Mutations at a nanobody interface with the KDP operon transcriptional regulator

The target is the KDP operon transcriptional regulator from Gammaproteobacteria, a protein that helps control genes for potassium uptake. The sequence shown may be only one of its domains. The binder is a nanobody, a single antibody domain that recognises its target mainly through three loops, CDR1, CDR2 and CDR3. Every structure and every effect described here comes from computer modelling, plausible but not tested in the laboratory. Residues are numbered sequentially along each chain, not by an antibody scheme.

Target sequence: MTNVLIVEDEQAIRRFLRAALEGDGLRVYEAETLQRGLLEAATRKPDLIILDLGLPDGDGNDFIRDLRQWSAIPIIVLSARSEENG

Starting nanobody: QVQLVESGGGLVQTGGSLRLSCAASGRTFSITIMGWFRQAPGKEREFVSSILWIRGRTFYANSVKGRFTISRDNAKNTVYLQMNSLKAEDTAVYYCAALTRRPIGSDPFKLEIYWGQGTQVTVSS

Computed backbone of the complex, before any changes:
């Protein structure tokens, strides 16, 4: 079973993503902050991390740098786009 | 890129029905799931419903189960939300959303959420 960790602070977005991932047969863990995300990555050892870079407790690039000190877990960056096409 | 255009909002009495539409255009082959969110003034954005684009499996918030039905039309790249038995608490701006999975340049993976402009639903007594 492939395990995915979602690092995203908005509950509605986490639910939207969980539906997509569980619909594809993946097991989903969630973290609401970057700090919690690092803890869950170390604890749960997911196969994949989906990361929103703009979380309230810091810079997602720092998360990536910190994680890479001990892990090569693939990271997919989540972008939220407005009607500004971007 | 994906463009989303919602329609079908409006004013309706309690117990009434509305059908929202969201037409997707652009790189629609990259869409994995589409759905509806809503946000009332002073409240957090709330998940309403979603549908897996290819497989058609549906998901609903508990607050709307049995009253709302999400569906899609493959030929039109359009998702629908049929809203029945509407209540005052359903009053909100409803947003269509699409999750896409795309490589960007040399990167193998990126997930993007595209949002429509929103359509107002007002339920009055």

In the starting model, the nanobody sits on a largely greasy patch of the target. Phe16, on a target helix, is the centre of one half: the binder's Ile33, Phe37, Ser50, Ala97 and Leu99 all pack against it. In the other half, CDR3 runs beside a target strand, where the binder's Leu111 and Ile113 pair backbone to backbone with Val77, Ser79 and Arg81 while their side chains cover Ile50, Ile76 and Leu78. At the edge, the binder's Arg45 forms a salt bridge with the target's Glu10. Each mutant below changes the best design so far, which at first is this starting nanobody.

1. What happens with G35S + R57K, one mutation in CDR1 and the other in CDR2? The mutant comes out behind in the prediction, and the starting design stays in place. Before the change, Gly35 only grazes the target's Phe16, and Arg57 only grazes Gly23. The model finds no reliable placement for the mutant, so its new contacts cannot be read. Serine is bulkier than glycine and may crowd the space near Phe16, but the two mutations are made together and neither can be singled out.

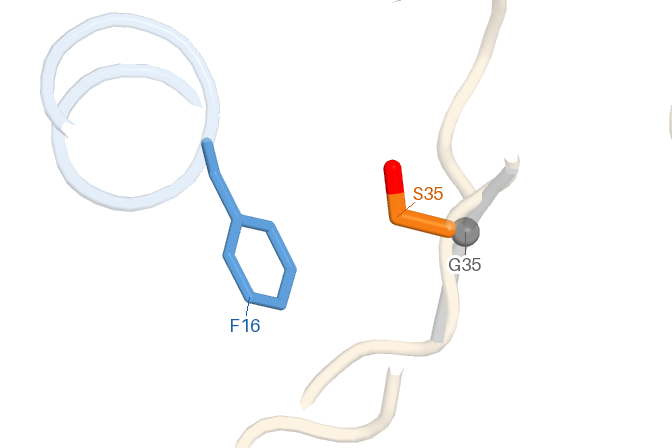
G35S in close-up, with the old side chain in gray, the new one in orange and the target's Phe16 in blue. In every panel, a dashed line is a polar contact in that particular model; a bond that most other predictions lack is treated as absent in the text.

2. Does F109Y, which adds a hydroxyl group to an aromatic ring in CDR3, change the outcome? It is predicted to be neutral, and the best design so far is kept. Phe109 packs on the target's Ile76, and Tyr109 does the same. The likely reason is that the aromatic ring, common to both residues, supplies most of this contact.

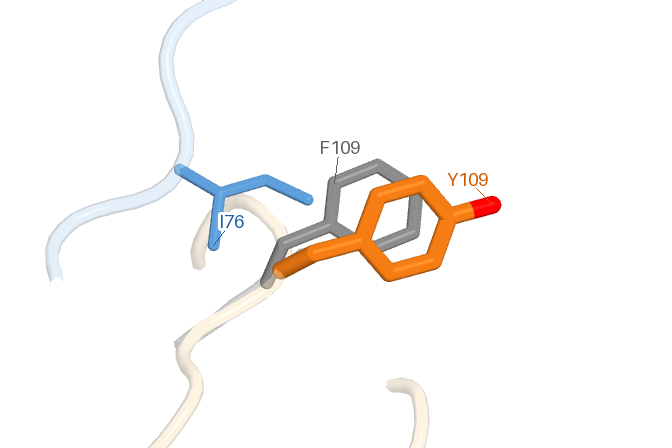
F109Y in close-up, with the target's Ile76.

3. How does the interface respond to L99V, a slightly shorter side chain in CDR3? Predicted binding is weaker, so Leu99 stays. In the best design so far, Leu99 packs on the target's Phe16 and Leu17, in the greasy half around the helix. The mutant has no dependable modelled pose, so what Val99 would touch is unknown. A plausible reading is that valine is too small to fill the space leucine occupies.

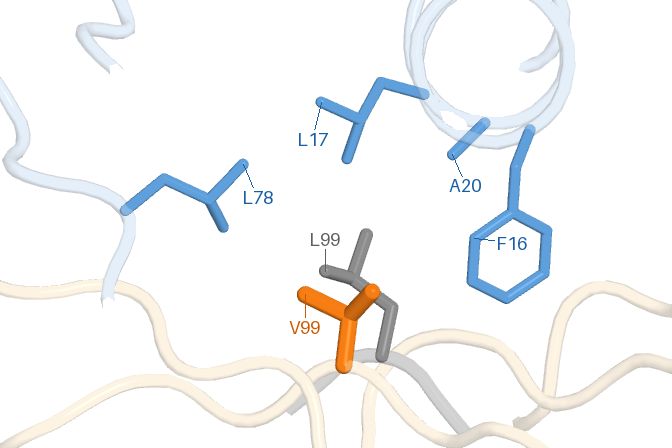
L99V in close-up, with the target's Phe16, Leu17, Ala20 and Leu78.

4. What does K110E do, reversing a charge in CDR3? The mutation is predicted to be neutral, and Lys110 remains. Lys110 lies along the edge of the target strand, lightly touching Ile76, Val77 and Ser79; Glu110 keeps only a light touch on Ile76. The neighbouring Leu111 also loses its backbone hydrogen bond with Val77, yet the overall prediction hardly moves. Lysine's charge probably contributes little here, since none of its contacts is with a charged residue.

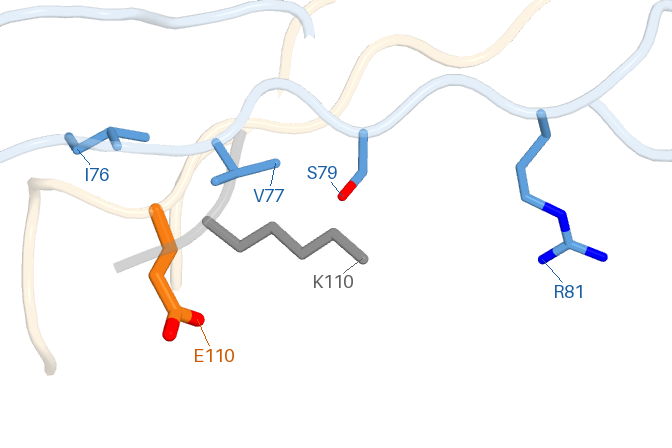
K110E in close-up, with the target's Ile76, Val77, Ser79 and Arg81.

5. What if two neighbouring CDR3 side chains trade sizes, as in A97M + L99A? The modelled interaction gets much weaker, and the best design so far is unchanged. Ala97 packs on the target's Phe16, and Leu99 covers both Phe16 and Leu17. No trustworthy pose emerges for the mutant. It puts a larger side chain at 97 and a smaller one at 99, which may upset the fit around Phe16, though the pair does not show which mutation costs more.

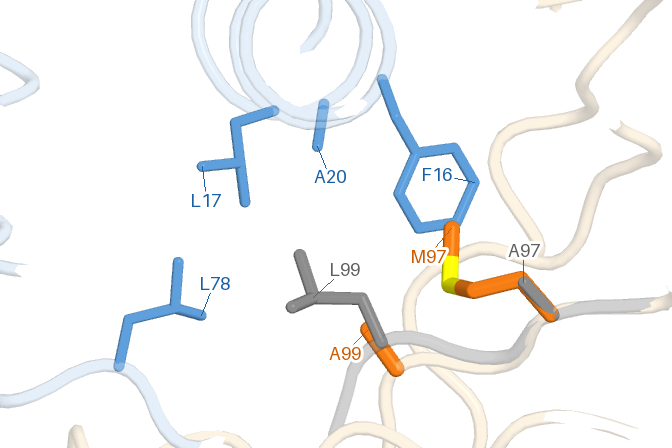
A97M + L99A in close-up, laid onto the earlier design's pose, with the target's Phe16, Leu17, Ala20 and Leu78.

6. Would L99F, a larger and aromatic side chain, suit the same CDR3 position? It is predicted to be strongly deleterious, so Leu99 is kept again. The leucine's packing on the target's Phe16 and Leu17 is the contact at stake, and the model cannot place the mutant with any assurance. Since the smaller valine also falls behind here, the space seems matched to leucine's size, with phenylalanine probably too big.

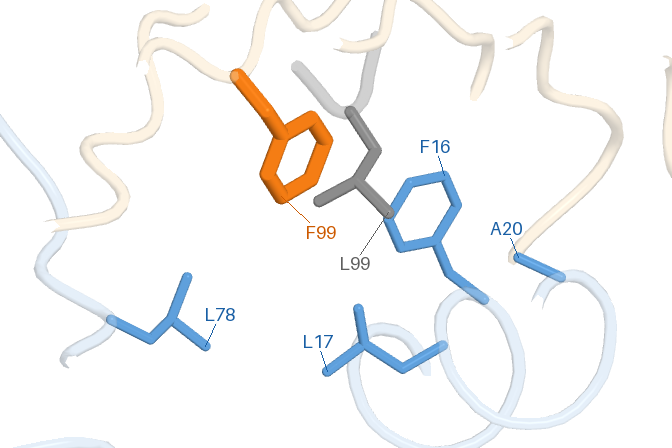
L99F in close-up, with the target's Phe16, Leu17, Ala20 and Leu78.

7. How does K110Y fare, with an uncharged aromatic ring replacing the lysine in CDR3? Expected affinity is about the same, and Lys110 stays. The lysine's light contacts with the target's Ile76, Val77 and Ser79 become equally light ones with Ile76 and Ser79. Like glutamate before it, tyrosine finds no firm new partner, which may be why little changes.

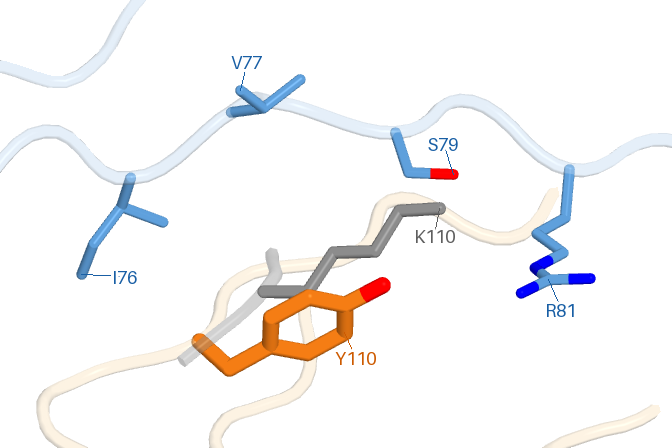
K110Y in close-up, with the target's Ile76, Val77, Ser79 and Arg81.

8. What is the effect of P108S + K110R, two mutations close together in CDR3? This mutant comes out ahead in the prediction and becomes the best design so far, carrying both Ser108 and Arg110 forward. Position 108 has no steady contact with the target before or after. At 110, the light touches of lysine give way to a hydrogen bond between Arg110 and the target's Ser79. That bond may help, as arginine has more hydrogen-bonding groups than lysine, but P108S could also contribute and the two are not separated.

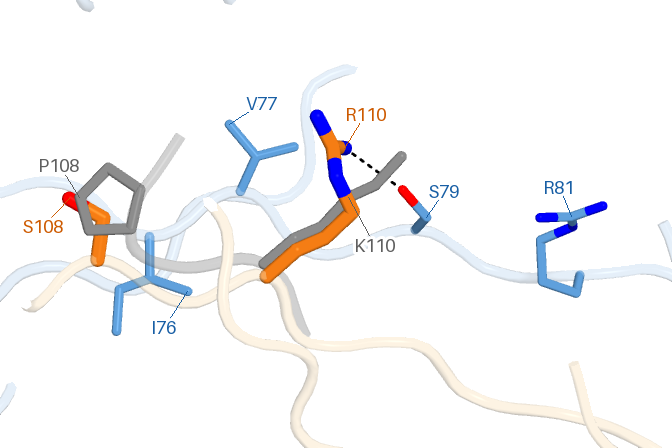
P108S + K110R in close-up, with the target's Ile76, Val77, Ser79 and Arg81.

9. Can CDR3 accept L111Q, a polar side chain instead of a greasy one? The mutation is expected to reduce affinity sharply, and Leu111 is retained. Leu111 packs on the target's Ile50 and Ile76, while its backbone bonds with Val77 and Ser79. The mutant yields no pose firm enough to compare. Glutamine's polar end is probably poorly suited to a pocket lined by isoleucines.

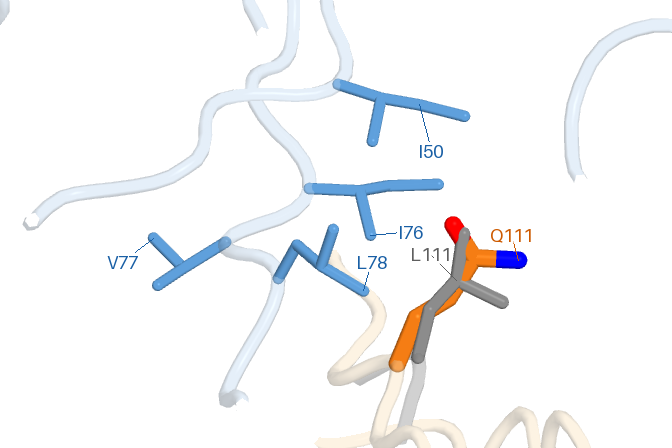
L111Q in close-up, with the target's Ile50, Ile76, Val77 and Leu78.

10. What does I104L do, rearranging a greasy side chain in CDR3? Predicted binding is stronger, and Leu104 joins the best design so far. Neither isoleucine nor leucine has a steady contact with the target at this position. The contacts therefore do not explain the gain; an effect on the loop's own shape is possible, but nothing here shows it.

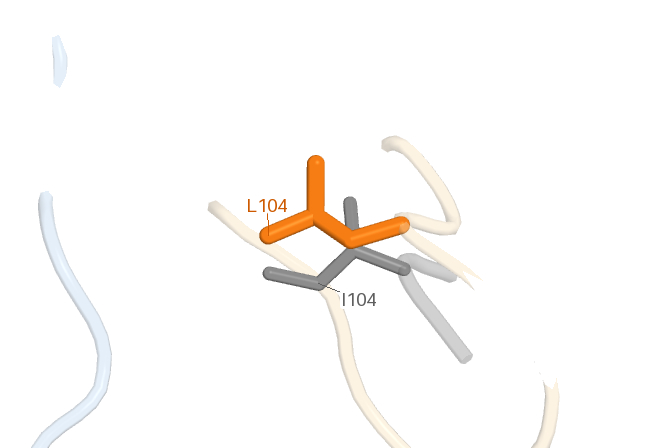
I104L in close-up; no target residue is close enough to be drawn.

11. With arginine now at position 110, what follows from R110E? The mutant falls behind, and Arg110 is kept. In the current model Arg110 lightly touches the target's Ile76 and Val77, while Glu110 lightly touches Ile76 and Ser79. The bigger differences are nearby: Leu111 loses its packing on Leu78 and its backbone hydrogen bond with Val77, and Phe47 loses its packing on Phe16. Glutamate matched lysine here earlier but does not match arginine, which suggests that arginine itself brings some benefit.

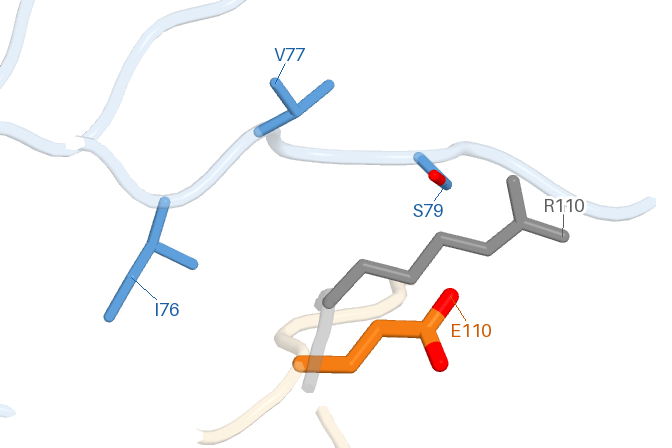
R110E in close-up, with the target's Ile76, Val77 and Ser79.

12. How does I33A, which trims a CDR1 side chain, affect the design? It is predicted to be beneficial, and Ala33 is carried forward in the new best design so far. Ile33 packs on the target's Phe16 and Ala20; Ala33 keeps the contact with Phe16 and gives up the one with Ala20. A gain despite less contact hints that isoleucine is somewhat crowded beside the helix.

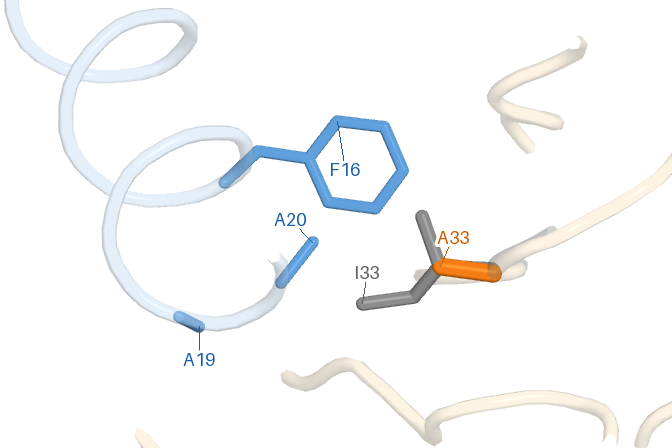
I33A in close-up, with the target's Phe16, Ala19 and Ala20.

13. What does I113V change, removing a single carbon from a CDR3 side chain? The modelled interaction gets weaker, so Ile113 stays. Ile113 packs on the target's Phe16, Leu78 and Ala80, and its backbone bonds with Ser79. Val113 loses Leu78, though it keeps the other contacts and adds a backbone hydrogen bond with Arg81. Elsewhere, Arg57 gains packing on Gly23 and Trp115 on Ser82, while Phe37 loses Ile13. The shorter side chain's lost reach to Leu78 is the likeliest cost.

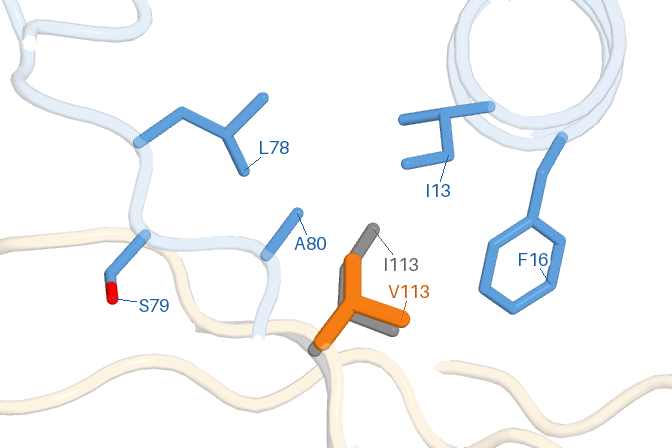
I113V in close-up, with the target's Ile13, Phe16, Leu78, Ser79 and Ala80.

14. What becomes of the interface with L111D, a negative charge in CDR3? The mutant falls far behind, and Leu111 holds its place. Leu111 packs on the target's Ile50, Ile76 and Leu78; Asp111 still lies against Ile76 and Leu78 but no longer reaches Ile50. Its backbone hydrogen bonds with Val77 and Ser79 survive. Nearby, Trp115 loses a side-chain hydrogen bond to the backbone of Ala80, while Arg57 gains packing on Gly23 and Ile113 on Ile13. A charge set among greasy side chains is probably the main problem.

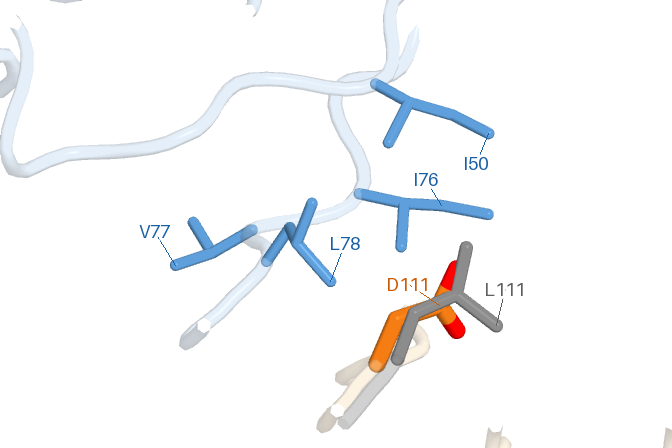
L111D in close-up, with the target's Ile50, Ile76, Val77 and Leu78.

15. Does S30G + P103D, with one mutation in CDR1 and one in CDR3, matter to the prediction? It is predicted to be deleterious, and the best design so far stands. None of the four side chains, old or new, has a steady contact with the target, so the contacts give no reason for the loss. Nor can it be assigned to either mutation.

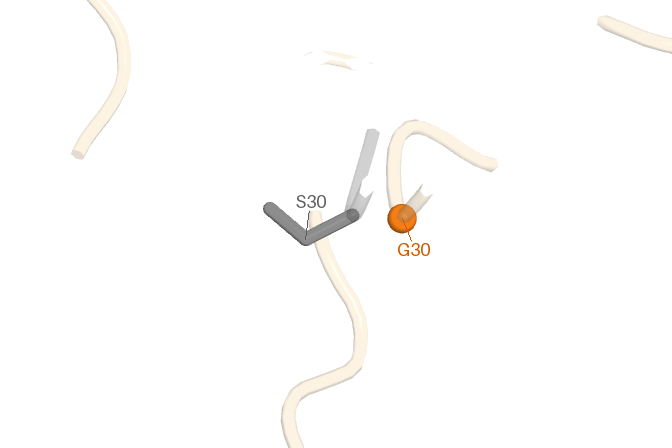
S30G in close-up; no target residue is close enough to be drawn.

16. And T100Y + P103D, which puts both mutations in CDR3? This mutant also comes out behind, and neither mutation is kept. Positions 100 and 103 have no steady target contact before or after, but their surroundings shift. The binder's Glu112 gains a salt bridge with the target's Arg81, while Arg110 moves close to that same positive charge. Ile113 loses its packing on Ala80, and Trp115 its side-chain hydrogen bond to that residue's backbone. These losses may outweigh the new salt bridge, though the share of each mutation is unknown.

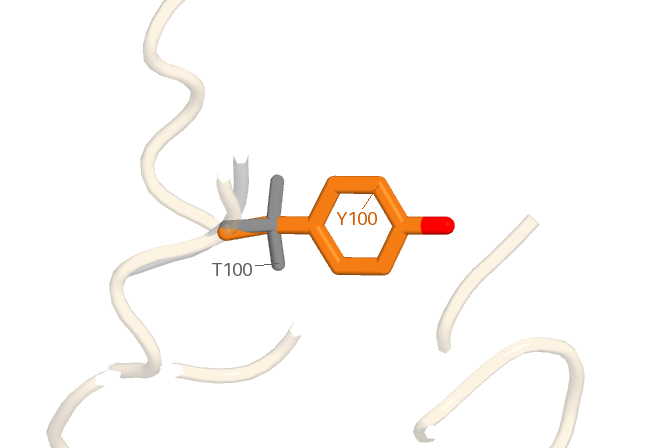
T100Y in close-up; no target residue is close enough to be drawn.

17. What comes of L52R, a long charged side chain in place of a greasy one in CDR2? Predicted affinity is essentially unchanged, and Leu52 stays. Leu52 packs on the target's Ala20 and Gly23. Arg52 gives that up, but its side chain hydrogen-bonds to the backbone of Ala19, Ala20 and Glu22. The new polar contacts probably make up for the lost greasy ones.

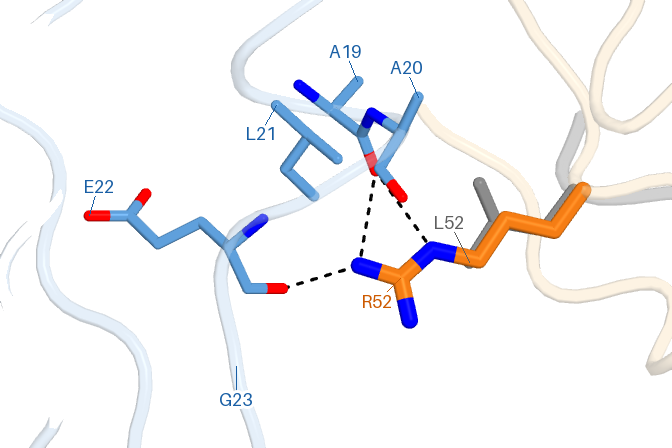
L52R in close-up, with the target's Ala19, Ala20, Leu21, Glu22 and Gly23.

The overall best is the design reached with I33A, which carries I33A, I104L, P108S and K110R together. It is predicted to bind far better than the starting nanobody, and its modelled interface is a confident one.

Final nanobody: QVQLVESGGGLVQTGGSLRLSCAASGRTFSITAMGWFRQAPGKEREFVSSILWIRGRTFYANSVKGRFTISRDNAKNTVYLQMNSLKAEDTAVYYCAALTRRPLGSDSFRLEIYWGQGTQVTVSS

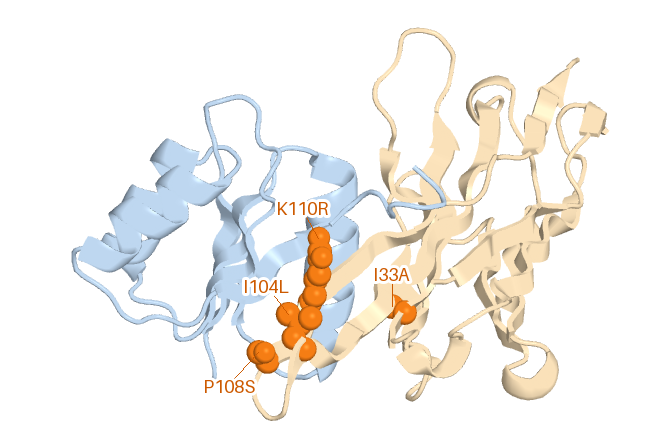
The whole final complex, with the target in pale blue, the binder in pale orange and the side chains that differ from the start as orange spheres.

What does this target want from a binder? The predictions favor a greasy, closely fitted surface with a few polar contacts at its edges. Binder position 99, against Phe16 and Leu17, favors leucine: valine and phenylalanine both fall behind, and alanine does so alongside A97M. Position 111, facing Ile50, Ile76 and Leu78, also favors leucine, and both glutamine and aspartate there are strongly disfavored. Position 113 prefers isoleucine to the shorter valine. At 109, an aromatic ring on Ile76 is enough, with or without a hydroxyl.

Other positions are more flexible. Position 33 favors a small side chain beside Phe16, judging by one substitution. Position 52 accepts either greasy packing or an arginine that bonds to the helix backbone. At 110, lysine, glutamate and tyrosine rank alike; arginine looks best, although it arrived with P108S. Phe37 and Phe47, packed on the helix, and Arg45, paired with Glu10, also support the final interface, but no mutation tests them.

The predictions advise against polar or charged side chains at 111 and against changes of size at 99. They also urge caution away from the contact surface. I104L helps without touching the target, while both mutants containing P103D lose ground, though always with a second mutation present. G35S + R57K is likewise disfavored only as a pair.